Side-chain replacements in a minibinder against ribosomal silencing factor RsfS

The target is RsfS from Pseudomonadota: MNTAQIEQIVVAALEDIKGKDIEVINTSALTPLFERIVVASGDSNRQVRSLARNVEDKVREAGIEILSTEGEDGGEWILVDLGSVVVHVMQPAIRAYYNLEELWGGKGPARVRAASHSA

The starting design is a helical minibinder of 79 residues: SRERREAAEELLRALERAGLPELAALVERIERDPTEEFVDLLDAFAEALVPDPSVAELVEEYLRIARRDAREERRRRSR

Backbone model:
């Protein structure tokens, strides 16, 4: 299953549970290690957990391996690592504080940007 | 290696308590395949996310071990 198919499943799973501000970031220009980051918001720990669980359920149904799920006990920021796609579900305050969209969307961490700047 | 895996387990517990799943996921990637690229990414994200000093110390110890293992693995693959 390719990255675009995984992304479609993830986005649909997030929409199914009313995930907010779903954004897909193409990271292939910044790192060869994965291709997409999907970020979505849930308004409570419960909604964040439900969004992450539905993503897990739908990708498992499609036969996609989950490499890890992190932060599920907390419910403020949960990450589901699917290999070529990494899914972040965050409460809005946490999302704003860490600003992952800016970190990945055009700037990257200083060291990652410096390593990719060579050409 | 067993040393890297033990350091990873301690770090992962601290990262879960700190609510930093981005760093935890990178540790898990390194445990699956210890490449210098993943180690460098963890290093960069730890610097950007600014974990508290006790977590930062665990990250630095893990990075030292993981970088050693990644360099050794590269040498094996190039033989």
């Amino acid at each position: 299953m390719n990255t675009a198919q995984i992304e479609q499943i993830v986005v649909a799973a997030l929409e199914d549970i009313k995930g907010k501000d779903i954004e897909v970031i193409n990271t292939s220009a910044l790192t060869p290690l994965f291709e997409r980051i999907v970020v979505a918001s849930g308004d409570s720990n419960r909604q964040v957990r439900s969004l992450a669980r539905n993503v897990e359920d739908k990708v498992r149904e499609a036969g996609i391996e989950i490499l890890s799920t992190e932060g599920e006990d907390g419910g403020e920021w949960i990450l589901v690592d699917l290999g070529s796609v990494v899914v972040h579900v965050m409460q809005p305050a946490i999302r704003a504080y860490y600003n992952l969209e800016e970190l990945w969307g055009g700037k990257g961490p200083a060291r990652v940007r410096a390593a990719s700047h060579s050409a | 290696s067993r040393e890297r895996r033990e350091a990873a387990e301690e770090l992962l517990r601290a990262l879960e308590r700190a609510g930093l799943p981005e760093l935890a996921a990178l540790v898990e990637r390194i445990e699956r395949d210890p490449t210098e690229e993943f180690v460098d990414l963890l290093d960069a994200f730890a610097e950007a996310l600014v974990p508290d000093p006790s977590v930062a110390e665990l990250v630095e110890e893990y990075l030292r071990i993981a970088r050693r293992d990644a360099r050794e693995e590269r040498r094996r693959r190039s033989r």

The site spans a sheet and its neighboring loops and helices. Binder helix 2 lies across the target's strands, where hydrophobic Leu67, Trp77 and Leu79 sit among acidic Glu65, Glu70 and Asp81. Binder helix 3 meets the target loop bearing Leu33 and Phe34, along with a mostly helical stretch that includes Tyr98, Leu103, Trp104 and Arg111.

Nothing here rests on measurement: all structures and effects are computed predictions. Each trial makes one replacement in the running best, which at first is the starting design.

1. Relative to the running best, A25R is predicted to make the design a far poorer binder of the target. Ala25, in binder helix 2, rests against target Leu79. With arginine there, no reliable bound arrangement emerges, so the new contacts are unknown. A reasonable inference is that a long, charged side chain cannot fit where a methyl group meets the hydrophobic face of the sheet. Alanine stays.

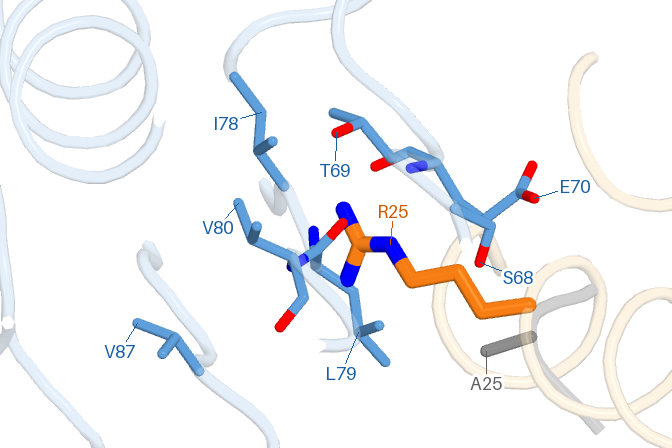
A25R laid onto the earlier design's pose, with the old side chain gray, the new one orange and target residues, including Ser68, Glu70 and Leu79, blue. Each close-up shows one of several predicted models, with close polar atoms joined by dashes; the discussion ignores those that don't recur across predictions.

2. Under E28R, predicted affinity for the target goes up sharply. Glu28, in binder helix 2, touches target Ser68 but holds its negative charge close to target Glu70. Arginine keeps the Ser68 contact and forms a salt bridge with Glu70. Turning repulsion into attraction probably explains the gain, which comes even though a salt bridge between binder Glu47 and target Arg111 is lost. E28R is carried forward.

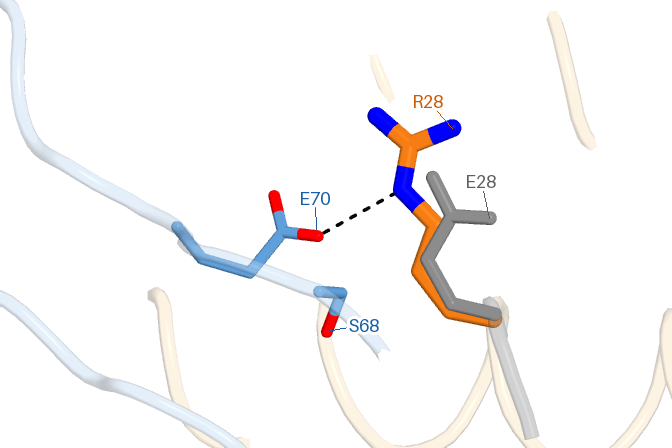
E28R with target Ser68 and Glu70.

3. The predicted change in binding for P21I is a large decrease. Pro21, early in binder helix 2, lies against target Glu70 and Trp77, and isoleucine additionally reaches Gly71 and Ile78. Its neighbors shift too: binder Glu22 moves its hydrogen bond from target His88 to Trp104, and binder Arg28 loses touch with target Ser68. The branched side chain may unseat a helix that compact proline lets sit close, so touching more of the target need not mean fitting it better. Proline is retained.

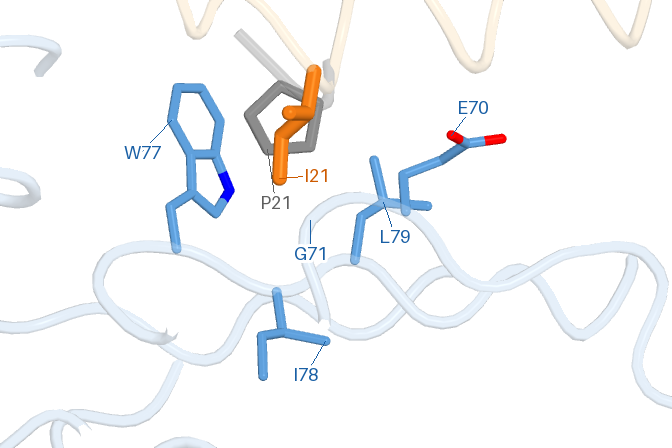
P21I with target Glu70, Gly71, Trp77, Ile78 and Leu79.

4. F45W, when placed in the running best, shifts predicted binding unfavorably. Phe45, in binder helix 3, nestles against target Leu103 and Trp104. Tryptophan keeps these partners and adds target Pro109, so the contacts alone do not explain the decline. Its larger ring system may be awkward to accommodate in this hydrophobic patch. The replacement is dropped.

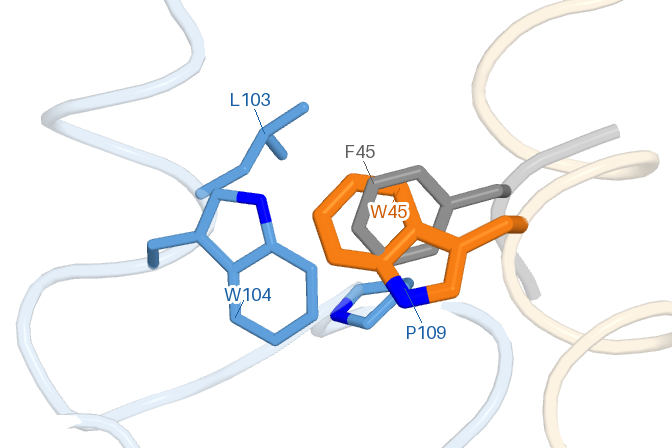
F45W with target Leu103, Trp104 and Pro109.

5. For A24N, computed binding to the target is essentially unaltered. Ala24, in binder helix 2, contacts target Glu70, and asparagine does the same. The position seems to have room for a somewhat larger, polar group, but the amide gains no hydrogen bond to the target. The running best keeps alanine.

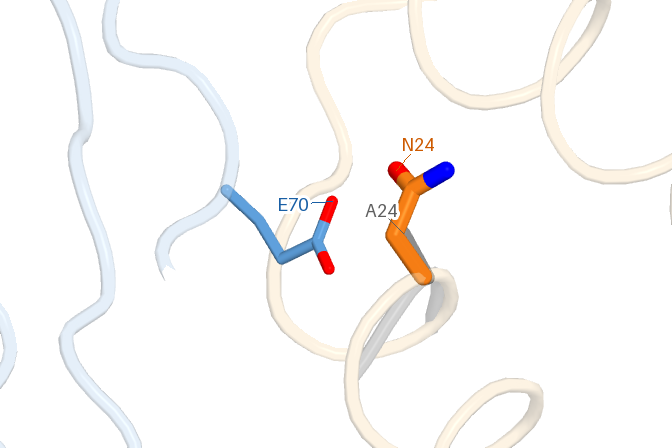
A24N beside target Glu70.

6. Compared with the running best, E37R gives a much poorer predicted binder. Glu37, in binder helix 3, leans on Leu33 in the target loop, whereas the arginine variant cannot be placed on the target with confidence. Glutamate has no salt bridge with the target to lose, so its contacts offer little explanation. Arginine's greater length or positive charge may be unwelcome here. E37R is set aside.

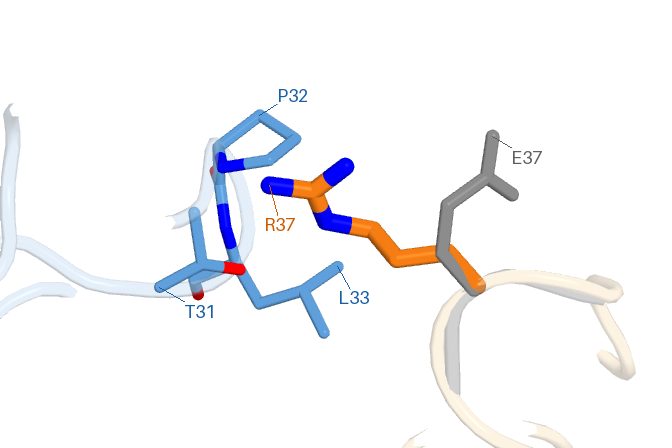
E37R laid onto the earlier design's pose, near target Thr31, Pro32 and Leu33.

7. Under R32F, modelled affinity for the target goes down. Arg32, in binder helix 2, forms a salt bridge with target Glu65, while phenylalanine finds no lasting partner. An uncharged ring cannot replace that ion pair, and its loss is the likely cost. Arginine stays.

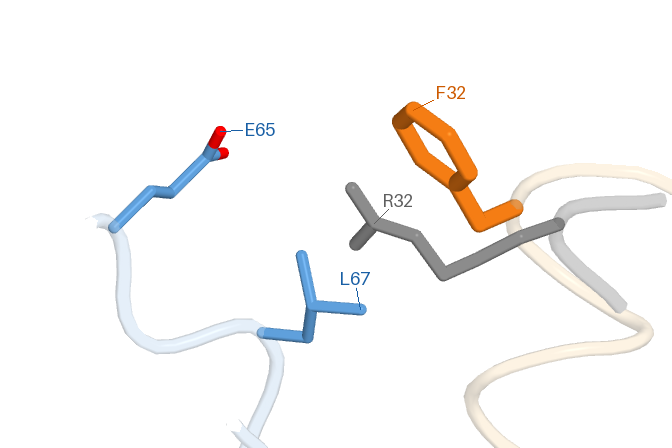
R32F with target Glu65 and Leu67.

8. For E16Q, the predicted change in binding is negligible. Glu16, in binder helix 1, sits near the like charge of target Asp73. Neutral glutamine removes that pairing and only grazes target Glu70. The repulsion may be weak at this peripheral position, and unlike E28R, this replacement puts no salt bridge in its place. It is not carried forward.

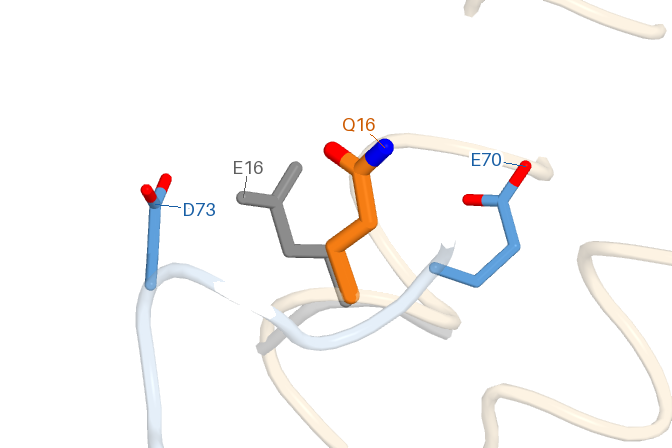
E16Q with target Glu70 and Asp73.

9. Placed in the running best, F45L shifts predicted binding favorably. Where binder Phe45 meets target Leu103 and Trp104, leucine meets Trp104 and Pro109. Elsewhere, binder Glu22 switches its hydrogen bond from target His88 to Trp104, and binder Arg29 leaves target Leu67. Reaching Pro109 is unlikely to be the whole reason, since tryptophan reaches it too. With leucine ahead of phenylalanine and tryptophan behind, the series suggests that a smaller hydrophobic side chain lets helix 3 settle better. F45L joins E28R in the running best.

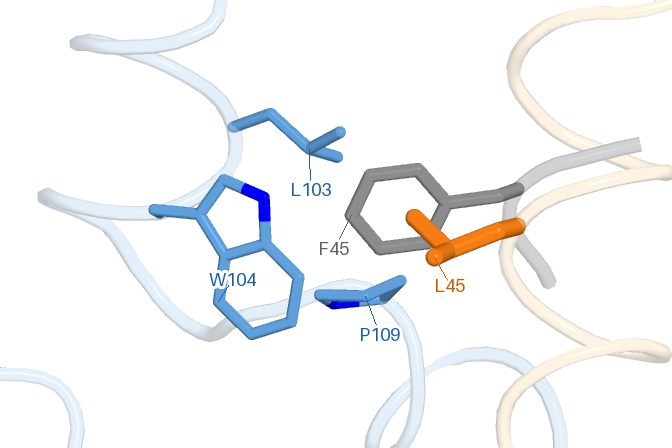
F45L with target Leu103, Trp104 and Pro109.

10. Computed binding for D43E is about the same as before. In the running best, Asp43 of binder helix 3 lies against target Arg113 and forms a salt bridge with it. Glutamate has the same charge but holds no consistent contact, and binder Arg28 also loses some packing against target Glu70. The Arg113 bridge appears to contribute little, as is common for ion pairs exposed to water. Aspartate remains.

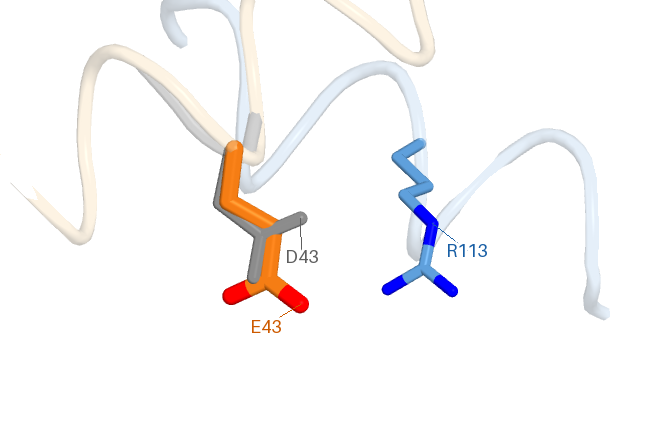
D43E beside target Arg113.

11. Relative to the running best, E37S yields a roughly equivalent predicted binder. Serine preserves the contact that binder Glu37 makes with target Leu33. Along helix 3, binder Asp40 gains a hydrogen bond to target Ser118, while binder Leu41 and Leu45 lose touch with target Phe34 and Pro109, respectively. Since a small neutral residue serves about as well as glutamate, the setback with E37R probably comes from adding arginine more than from removing the acid. The running best is unchanged.

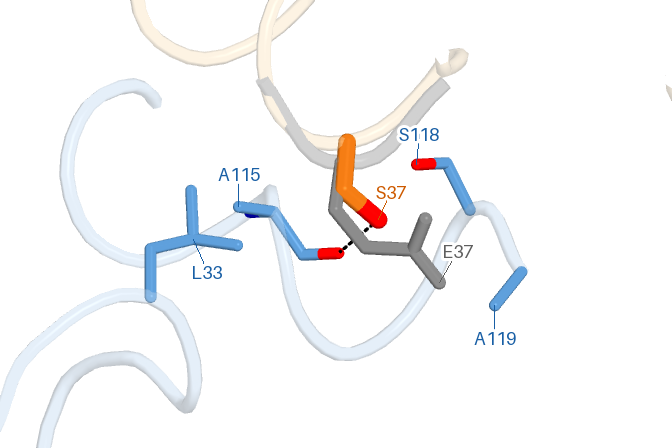
E37S with target Leu33, Ala115, Ser118 and Ala119.

12. Under A44R, expected affinity for the target holds steady. Ala44, in binder helix 3, touches target Pro109 and Arg113, but arginine makes no persistent contact. The long side chain may turn toward solvent, an escape that position 25 seems to lack, and the alanine contacts appear dispensable. A44R is not kept.

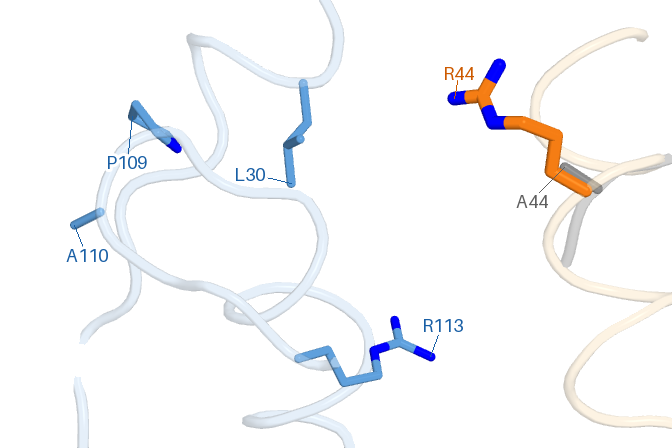
A44R with target Leu30, Pro109, Ala110 and Arg113.

13. F38Y brings no appreciable change in predicted binding. Phe38, in binder helix 3, sits against target Leu33, as does tyrosine, whose hydroxyl finds no hydrogen-bonding partner on the target. Binder Arg29 loses its packing against target Gly83, and binder Leu41 its contact with target Phe34, at no evident net cost. Phenylalanine remains in the running best.

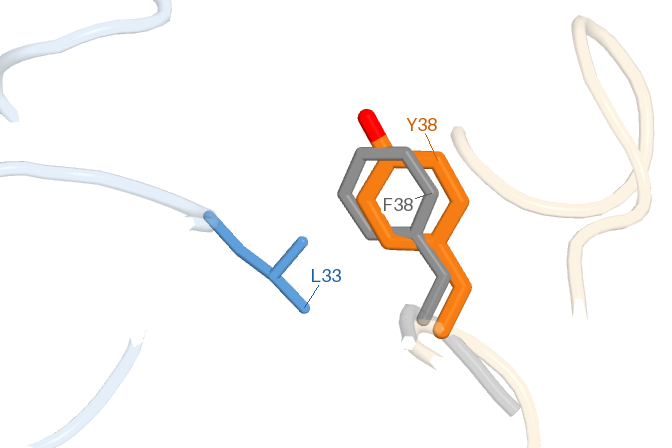
F38Y beside target Leu33.

14. E22F, when placed in the running best, leaves modelled binding about where it was. Glu22, in binder helix 2, lies against target Trp77, Leu79 and His88 and accepts a hydrogen bond from Trp104. Phenylalanine gives up that bond, keeps the packing and extends it to target Phe34 and Trp104. Added hydrophobic contact plausibly offsets the lost polar interaction. Glutamate is retained.

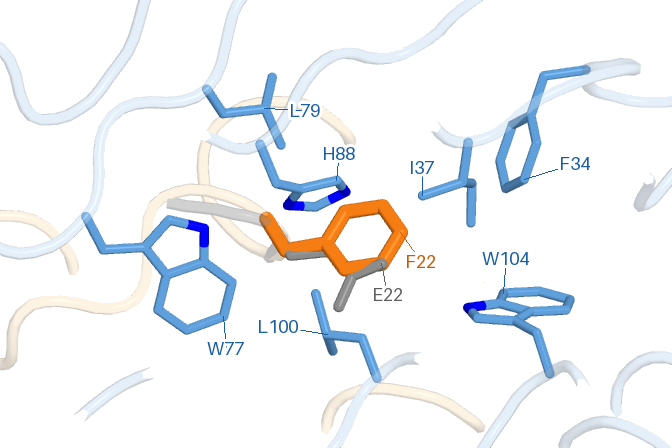
E22F among target residues including Phe34, Trp77, Leu79, His88 and Trp104.

15. For R29W, computed binding to the target is far weaker. Arg29, in binder helix 2, forms a salt bridge with target Asp81 and hydrogen bonds to the backbone of target Leu33 and Gly83. Tryptophan presses against target Phe34, Asp81 and Val86 and hydrogen-bonds to Asp81, but loses the charge pairing and the backbone bonds. Binder Arg28 also parts from target Ser68, and binder Arg32 from target Glu65. A bulky indole apparently cannot stand in for a guanidinium group that donates hydrogen bonds in several directions. Arginine stays.

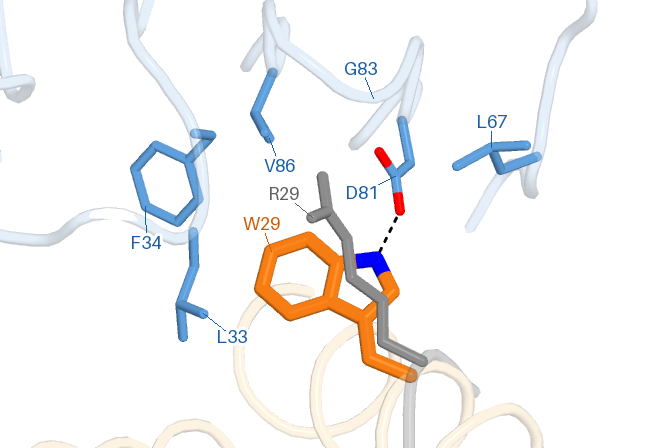
R29W with target Leu33, Phe34, Leu67, Asp81, Gly83 and Val86.

16. Relative to the running best, R29V is predicted to make a far poorer binder. Valine's short, nonpolar side chain can supply none of the bonds from binder Arg29 to target Asp81, Leu33 and Gly83, and the variant has no dependable modelled complex. Because large and small replacements both fare badly, losing arginine's polar network is a better explanation than crowding alone. R29V is dropped.

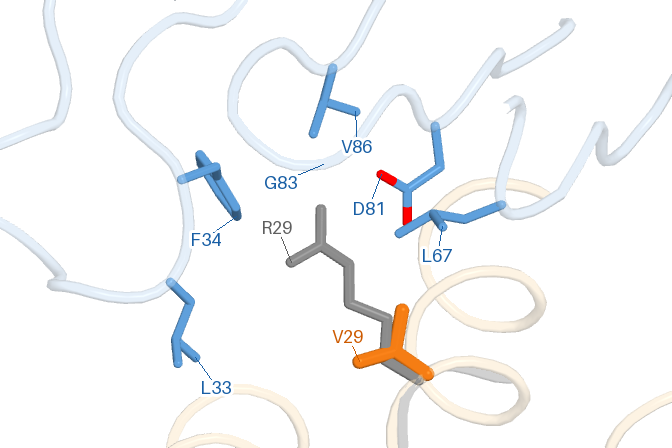
R29V laid onto the earlier design's pose, near target residues including Leu33, Asp81 and Gly83.

17. Under F38V, predicted affinity for the target goes up. Valine, like binder Phe38 before it, rests on target Leu33. Binder Glu37 no longer touches that leucine, and binder Arg29 loses its packing against target Gly83 while keeping the backbone hydrogen bond. These contacts do not explain the gain, though a compact side chain may suit the loop better than either aromatic ring. F38V is carried forward.

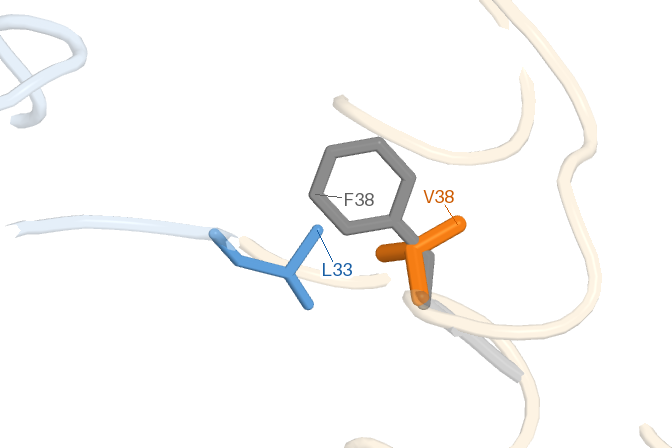
F38V beside target Leu33.

The best design overall combines E28R, F45L and F38V. It is predicted to bind far better than the starting design, and its interface is modelled with confidence.

Its sequence is: SRERREAAEELLRALERAGLPELAALVRRIERDPTEEVVDLLDALAEALVPDPSVAELVEEYLRIARRDAREERRRRSR

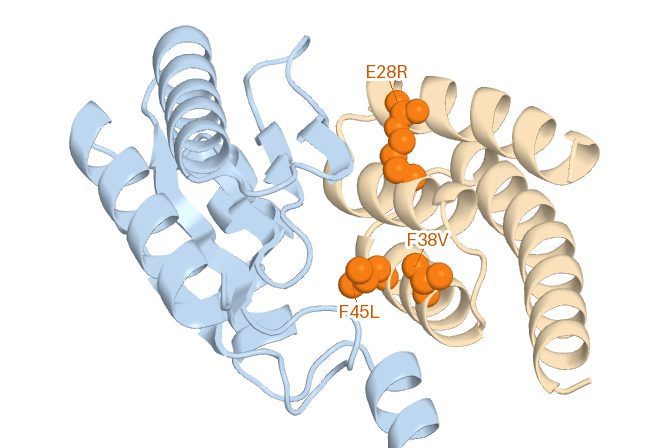
The final complex, with the target pale blue, the binder pale orange and the side chains from E28R, F38V and F45L as orange spheres.

Along binder helix 2, the predictions favor positive charge facing the target's acidic residues: Arg28 with Glu70, Arg29 with Asp81 and the nearby loop backbones, and Arg32 with Glu65. They disfavor an acid at position 28 and the hydrophobic replacements tried at 29 and 32, with 29 especially sensitive. Where this helix lies over target Trp77 and Leu79, they favor compact Pro21 and Ala25 on the binder, and the bulkier residues tried there carry large penalties. Binder position 22 accepts either glutamate or phenylalanine.

Along binder helix 3, the predictions favor modest aliphatic side chains over aromatic ones: Val38 against target Leu33, and Leu45 against target Leu103, Trp104 and Pro109. Binder Leu41 and Leu49 extend this hydrophobic face, although no trial tests them. Binder position 37 accepts glutamate or serine, but arginine there is strongly disfavored. The replacements tried at binder positions 16, 24, 43 and 44 make little predicted difference.